# Side-chain replacements in a minibinder against a GatB/YqeY protein

The target was a bacterial GatB/YqeY domain-containing protein.

Target sequence: MSLTQRIEQEYLAAYKAKQEIVLLTLRAVKTACKLKQVDLKRPLEDADVLAVLQKEAKQRQESIELFTAANRADLADKEAAELAVLKTFLPEAMSEEALRAVVDETIARLGVASVQDMSKVMQAIMAEHKGKVDGKALSALVKARLQP

Starting binder: MRDRDDDDDDDEEYRELRRERAARLLQKLADILQAKGFGPKAVRRAQEEFKSSGGGDDPWGVFLRIVKRLVAERRR

Co-folded model of the target and the binder:
């Protein structure tokens, strides 16, 4: 079952169950997907839909920070509820311990020794563990490991 | 009317979806600025700035730029 089909099924289920936060969240996703489809001029693949979900999730995370800084926990909590919905469609993120192990293994396997090869290491890990890896956390770990 | 082709309908649907996304961001812009104590004139000016940018390819980036700038200006 494609991500598009799953989103549609969960949207319809949420409509029947009157789950307002789920409906609002998935409506935003469906809109972003339609706009992306028009821009790409082709049907979306799962990778395209995953990119939409990741972007929508990042926006909610940033909104949580903005409302929290403004002392509006009520609005921050609404954004957090939407983020939780989006996360059910995203691959589970790798723990720091597991990520460090992957970084060490990849560096050893590629035989790299310097920061100049950092993008090579990051590309290899991102390709193998797509969607499971926070790029900022990965960058920091790879840099720390390669920088003397 | 419309005596010819479906391109006008597709363009209108695309514009409608963009307006819907913009409306959600305009409301969020108002919500965050009001929460930070900005008055109605400042909120209205921020919303007009957002609209005049057209949203482009990165309406969220435009949103953040406006909020970040206004917050920075007031901290002075």
């Amino acid at each position: 079952m494609s991500l598009t089909q799953r989103i549609e099924q969960e949207y319809l289920a949420a409509y029947k169950a009157k789950q307002e936060i789920v409906l609002l969240t998935l409506r935003a996703v469906k809109t972003a997907c339609k706009l992306k489809q028009v821009d790409l001029k082709r049907p979306l693949e799962d990778a395209d839909v995953l990119a939409v979900l990741q972007k929508e999730a990042k926006q909610r995370q940033e909104s949580i920070e903005l409302f929290t800084a403004a002392n509006r926990a009520d609005l921050a909590d609404k954004e957090a509820a939407e983020l939780a919905v989006l996360k059910t469609f995203l691959p589970e993120a790798m723990s720091e311990e597991a990520l460090r192990a992957v970084v060490d293994e990849t560096i050893a396997r590629l035989g790299v020794a310097s920061v100049q090869d950092m993008s090579k290491v990051m590309q290899a890990i991102m390709a193998e563990h797509k969607g499971k890896v926070d790029g900022k956390a990965l960058s920091a770990l790879v840099k720390a490991r390669l920088q003397p | 009317m419309r005596d010819r082709d479906d391109d006008d309908d597709d363009d209108e649907e695309y514009r409608e979806l963009r307006r819907e996304r913009a409306a959600r961001l305009l409301q969020k812009l108002a919500d965050i600025l009001q929460a930070k104590g900005f008055g109605p004139k400042a909120v209205r000016r921020a919303q007009e700035e957002f609209k005049s940018s057209g949203g482009g390819d990165d309406p969220w980036g435009v949103f953040l730029r406006i909020v970040k700038r206004l917050v920075a200006e007031r901290r002075r």

All structures and binding outcomes were computed, not measured.

## Mutant 1

Changing arginine 2 to proline and tyrosine 14 to arginine in the binder was predicted to make binding about the same. Tyr14, in the first helix, had lain against the target's Leu35 and Val38 and hydrogen-bonded to its Asp39. Arg14 kept Val38 and formed a salt bridge with Asp39, perhaps offsetting the loss of Leu35. Binder position 2 made no lasting contact. The starting design remained the current lead.

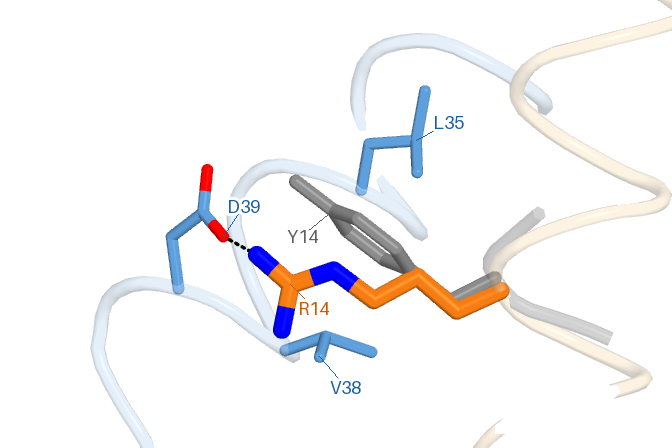
Tyrosine 14 to arginine beside target Leu35, Val38 and Asp39, with the old side chain gray, the new one orange and target residues blue. In every panel, a dashed line is a polar contact in that particular model; the discussion ignores those that don't recur across predictions.

## Mutant 2

With tyrosine 14 to lysine and aspartate 57 to glutamate, the modelled binder held the target about as firmly. Like arginine, Lys14 gave up the target's Leu35, retained Val38 and paired with the negative charge of Asp39. Binder loop residue 57 only grazed target Lys55 in either form. Neither replacement was kept.

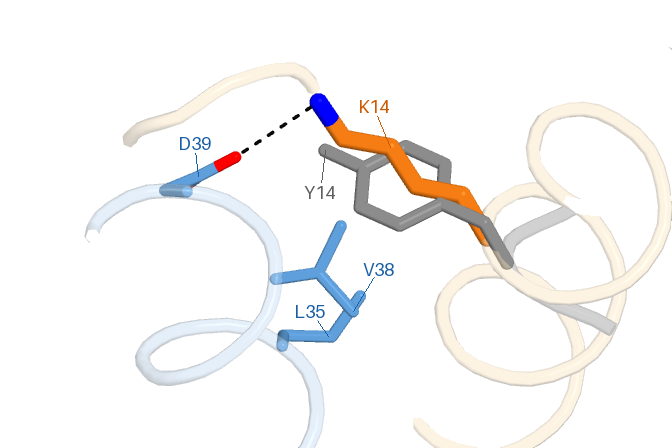
Tyrosine 14 to lysine beside target Leu35, Val38 and Asp39.

## Mutant 3

Alanine 35 to leucine and phenylalanine 63 to serine left the predicted hold far looser than that of the current lead. Binder Ala35 had rested on target Arg72, and leucine also reached Phe67 and Ala70. In the binder's third helix, Ser63 lost a light contact with target Leu66. The salt bridge from binder Glu20 to target Arg27 also disappeared. Crowding at 35 or removal of the ring at 63 could have been responsible.

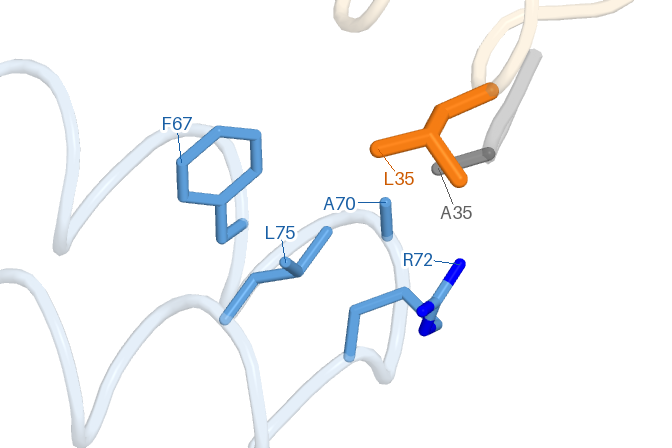
Alanine 35 to leucine beside target Phe67, Ala70, Arg72 and Leu75.

## Mutant 4

Changing aspartate 31 to histidine and alanine 35 to isoleucine was expected to make binding much weaker. Binder residue 31 shifted from target Phe67 to Leu75, while Ile35 touched both of these as well as Arg72. Binder Lys28 lost target Phe67, and the binder's Glu20 again lost its salt bridge. The added bulk may have displaced the first helix, although neither replacement was tested alone.

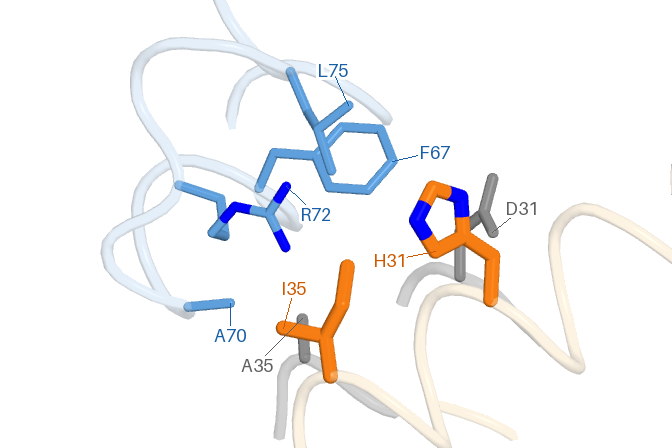
Alanine 35 to isoleucine and aspartate 31 to histidine beside target Phe67, Ala70, Arg72 and Leu75.

## Mutant 5

With arginine 21 to lysine and leucine 64 to valine, the binder was predicted to hold the target less firmly. Its Arg21 had leaned on target Leu35, which lysine only brushed. Binder Val64 lost leucine's faint contacts with target Glu62 and Leu66. Both new side chains were shorter, so reduced reach at either site was a plausible cause.

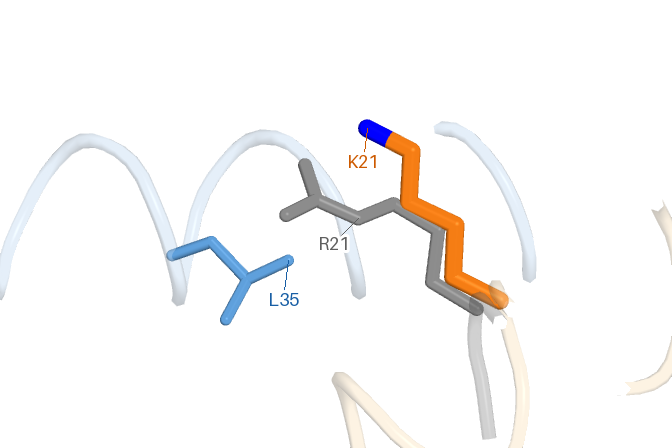
Arginine 21 to lysine beside target Leu35.

## Mutant 6

Leucine 17 to methionine left the computed hold essentially as it was. Binder Met17 stayed against target Thr31 and Lys34 but lost Leu35, and binder Tyr14 lost its hydrogen bond to target Asp39. A similarly sized hydrophobic side chain apparently served here, but the starting design remained the current lead.

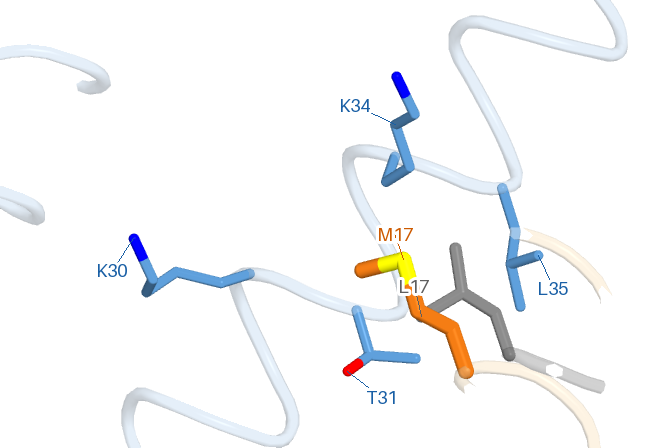
Leucine 17 to methionine beside target Lys30, Thr31, Lys34 and Leu35.

## Mutant 7

Changing lysine 36 to histidine in the binder was predicted to make binding tighter. Lys36 had touched target Ala70, whereas the histidine ring covered both Ala69 and Ala70 and hydrogen-bonded to the backbone of Leu66. A compact, polar ring probably suited this spot, where small alanines leave the helix backbone accessible.

Binder Ala35, Leu64 and Val67 gained contacts with target Phe67, Glu62 and Leu66, respectively, although binder Lys28 and Trp60 lost some of theirs. This mutant became the current lead.

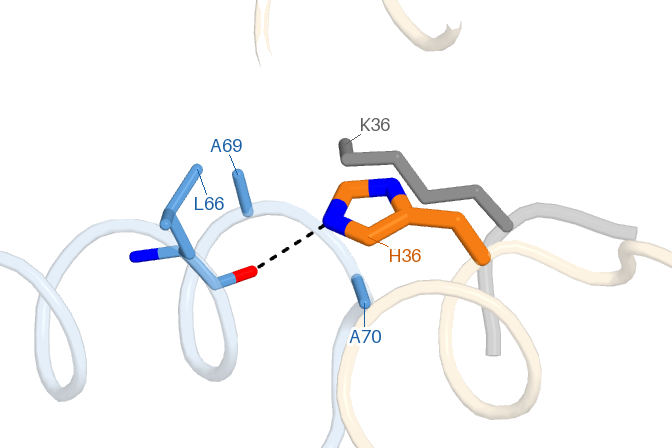
Lysine 36 to histidine beside target Leu66, Ala69 and Ala70.

## Mutant 8

With arginine 21 to glutamine, the modelled binder held the target about as firmly as the current lead. Its Gln21 still lay against target Leu35, suggesting that this contact needed no positive charge. Binder Leu64 lost target Glu62 without evident cost. The replacement was not retained.

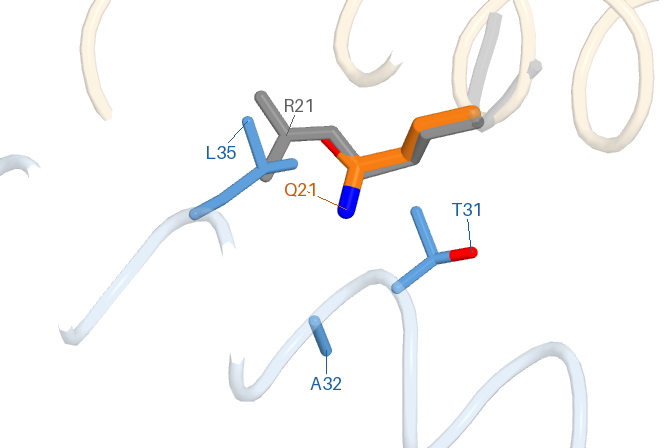
Arginine 21 to glutamine beside target Thr31, Ala32 and Leu35.

## Mutant 9

Tyrosine 14 to lysine and arginine 15 to alanine left the predicted hold much as it was, and the current lead stood. Binder Lys14 again traded contact with target Leu35 for a salt bridge to Asp39. Binder position 15 did not engage the target as either residue.

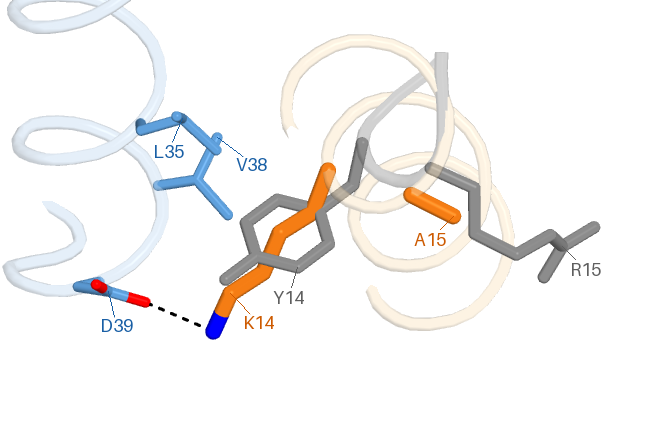
Tyrosine 14 to lysine and arginine 15 to alanine, with target Leu35, Val38 and Asp39.

## Mutant 10

Combining tyrosine 14 to lysine with arginine 21 to glutamine was expected to make little difference to binding. Binder Lys14 kept target Val38 and paired with Asp39, while binder Gln21 only skimmed target Ala32 and Leu35. Loosening both contacts with Leu35 seemed tolerable, possibly because binder Leu17 and Arg18 still covered it. Neither replacement was carried forward.

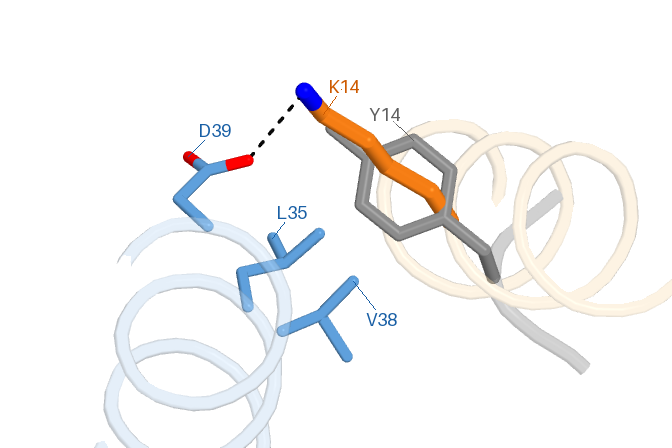
Tyrosine 14 to lysine beside target Leu35, Val38 and Asp39.

## Mutant 11

With tyrosine 14 to tryptophan and isoleucine 32 to phenylalanine, the binder was computed to hold the target far less firmly. Its Trp14 kept target Leu35 and Val38 but lost the hydrogen bond to Asp39. Binder Phe32 still met target Leu66 and Phe67, yet nearby His36 on the binder lost its backbone hydrogen bond and its contact with target Ala69. Because position 14 had tolerated other changes, poor fit at 32 seemed the likelier cause, though it was not isolated.

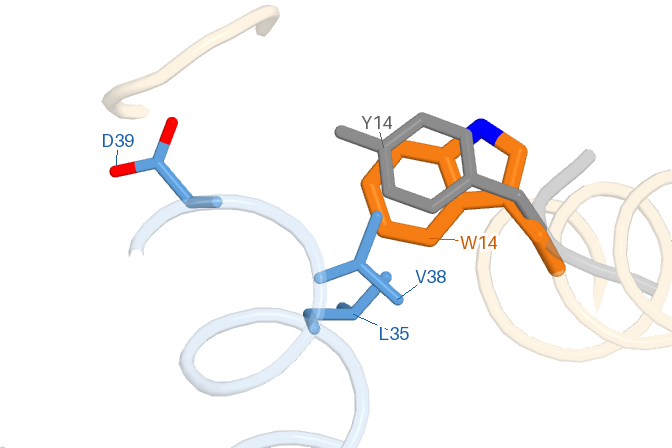
Tyrosine 14 to tryptophan beside target Leu35, Val38 and Asp39.

## Mutant 12

Valine 43 to isoleucine left the modelled hold about level with that of the current lead. This position, in the binder's second helix, had no stable contact with the target before or after, and valine was retained.

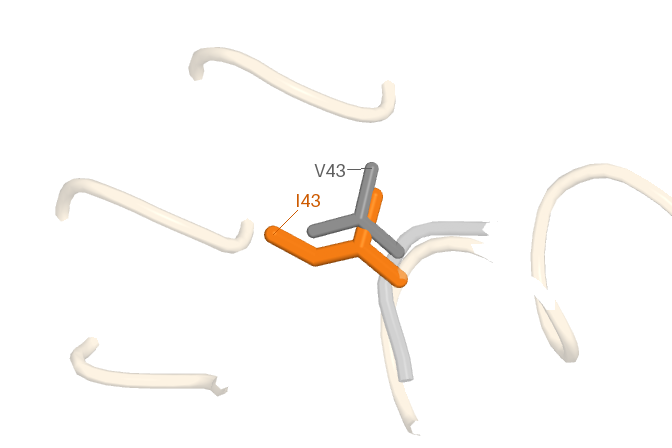
Valine 43 to isoleucine, with no target residue near enough to draw.

## Mutant 13

Changing arginine 19 to alanine and alanine 35 to glycine was predicted to make binding tighter. Binder position 19 had no lasting contact in either form. Binder Ala35 had pressed on target Phe67, whereas glycine only grazed Ala70 and Arg72. Binder Arg21 left target Leu35 for Thr31, gaining a hydrogen bond to the Ala28 backbone and a salt bridge with Glu56, while binder His36 lost its backbone hydrogen bond.

Removing the methyl group at 35 may have let the helix settle differently, but the two effects were not separated. Both replacements joined His36 in the current lead.

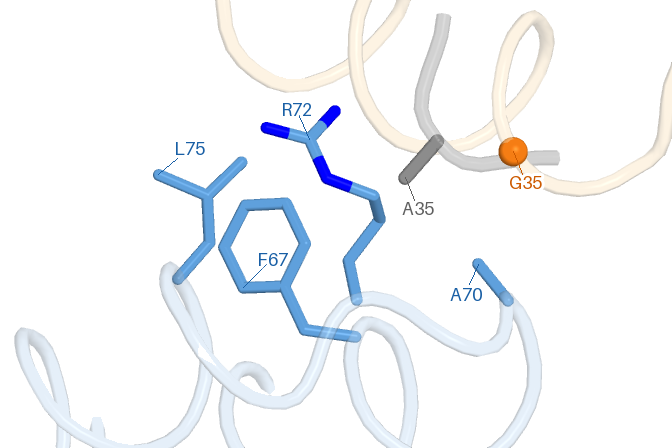
Alanine 35 to glycine beside target Phe67, Ala70, Arg72 and Leu75.

## Mutant 14

With aspartate 31 to leucine, the binder was predicted to hold the target about as firmly. Its Asp31 had touched target Phe67 and Leu75, and leucine kept only Leu75. Binder Glu13 gained a salt bridge with target Lys34. The charge at 31 appeared dispensable, but the hydrophobic substitute offered no advantage and was not kept.

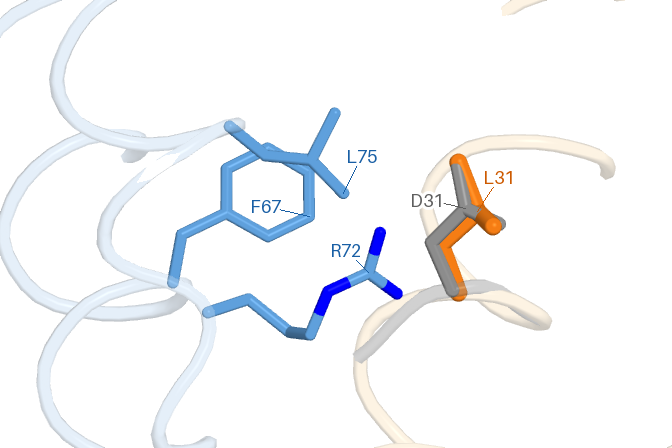
Aspartate 31 to leucine beside target Phe67, Arg72 and Leu75.

## Mutant 15

Aspartate 31 to histidine and phenylalanine 63 to alanine left the computed hold far looser than that of the current lead. Binder His31 kept target Phe67 but lost Leu75, and binder Ala63 no longer reached target Leu66. The binder's Arg21 abandoned target Ala28, Thr31 and Glu56 for Leu35. Losing the ring's hydrophobic contact could explain the decline, but His31 had also appeared in mutant 4 and may have contributed.

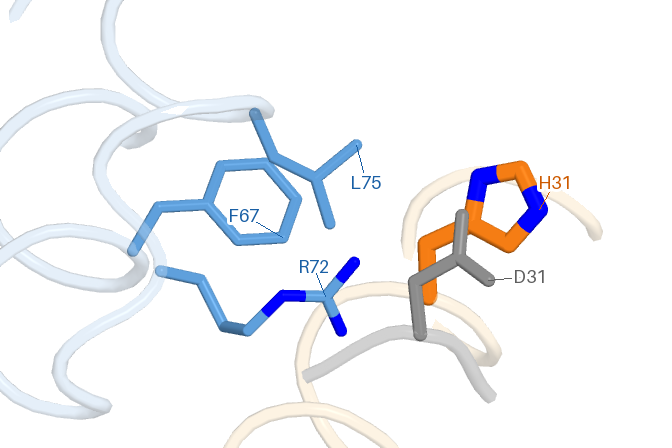
Aspartate 31 to histidine beside target Phe67, Arg72 and Leu75.

## Mutant 16

Changing arginine 21 to tryptophan and histidine 36 to asparagine was expected to make binding weaker. Binder Trp21 found no stable partner, forfeiting target Ala28, Thr31 and Glu56. Binder Asn36 kept target Ala70 but not Ala69, and binder Phe63 slipped off target Leu66. Either a poorly placed indole at 21 or the missing ring at 36 might have been responsible.

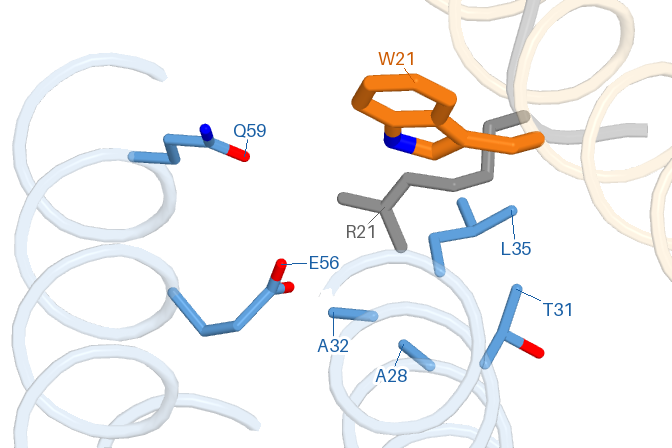
Arginine 21 to tryptophan, with target Ala28, Thr31, Leu35 and Glu56.

## Mutant 17

With aspartate 8 to glutamate and arginine 21 to glutamine, the modelled binder held the target about as firmly. Its residue 8 stayed out of the interface. Binder Gln21 lost arginine's polar bonds but rested on target Thr31 and Leu35, and binder Arg24 picked up target Ala28. The salt bridge to target Glu56 therefore seemed replaceable. The current lead was unchanged.

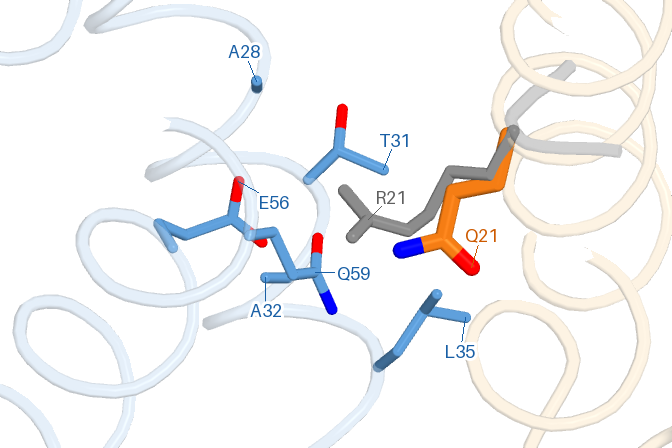
Arginine 21 to glutamine, with target Ala28, Thr31, Leu35 and Glu56.

## Mutant 18

Isoleucine 32 to arginine left the predicted hold far looser. Binder Ile32 had sat against target Leu66 and Phe67. The mutant could not be placed reliably on the target, so its contacts were unknown. A long, charged side chain probably suited this hydrophobic patch poorly.

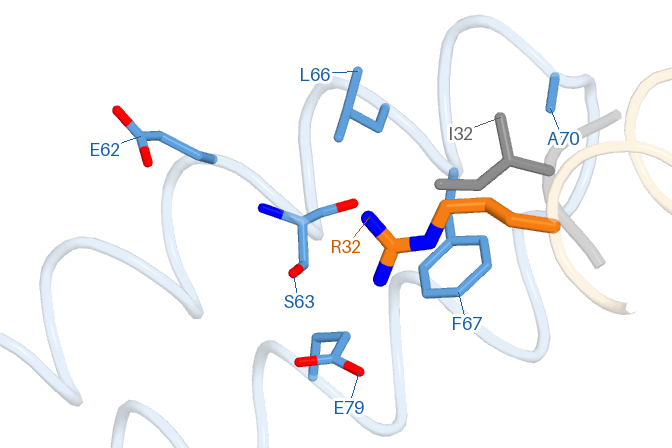
Isoleucine 32 to arginine, overlaid on the earlier design's pose, with target Glu62, Ser63, Leu66, Phe67, Ala70 and Glu79.

## Mutant 19

Changing glycine 35 to threonine and phenylalanine 63 to leucine was predicted to make binding much weaker. Binder Thr35 pressed against target Phe67 and Arg72, while binder Leu63, although hydrophobic, lost target Leu66. The binder's His36 regained its backbone hydrogen bond, but its Arg21 returned to target Leu35 and lost its polar bonds. As in mutant 3, added bulk at 35 could not be distinguished from a missing ring at 63.

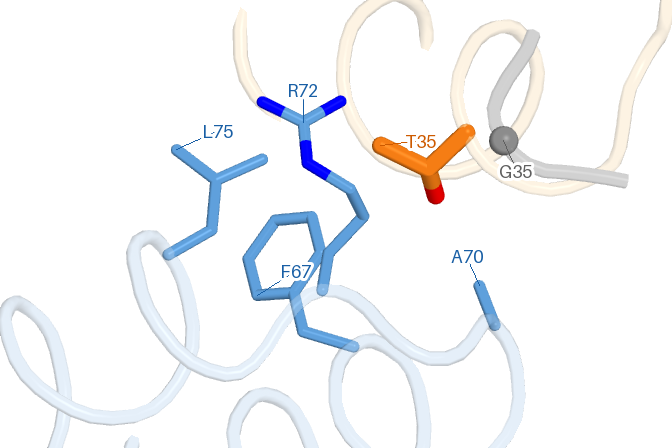
Glycine 35 to threonine beside target Phe67, Ala70, Arg72 and Leu75.

## Final design

Mutant 13 was the best overall, carrying arginine 19 to alanine, alanine 35 to glycine and lysine 36 to histidine. Its interface was modelled with confidence, and its predicted binding was far stronger than that of the starting design.

Final binder: MRDRDDDDDDDEEYRELRAERAARLLQKLADILQGHGFGPKAVRRAQEEFKSSGGGDDPWGVFLRIVKRLVAERRR

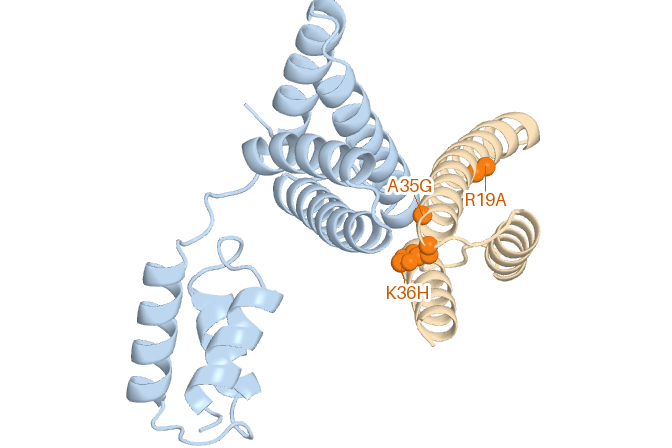
The final complex, with the target pale blue, the binder pale orange and side chains that differ from the start as orange spheres.

## What the predictions favored

The predictions favored a close fit around the target's Leu66, Phe67, Ala69 and Ala70. On the binder, this meant hydrophobic isoleucine at 32, histidine at 36, minimal bulk at 35 and probably phenylalanine at 63. Arginine at 32 was strongly disfavored by itself. Phenylalanine at 32, histidine at 31, residues larger than alanine at 35 and smaller residues at 63 all accompanied large losses, though only in paired replacements.

Toward the target's Thr31, Leu35 and Asp39, the predictions allowed more variety. Binder position 14 accepted tyrosine, lysine or arginine, each able to bond to target Asp39, and position 17 accepted leucine or methionine. Position 21 accepted arginine or glutamine, whereas lysine and tryptophan appeared only in pairs predicted to bind more weakly.

The final model also paired binder Glu20 with target Arg27, binder Lys28 with target Ser63, Phe67 and Glu79, and binder Trp60 with target Gln59 and Glu62. These positions were never varied, so their apparent preference for complementary charges and a hydrogen-bonding ring remained untested.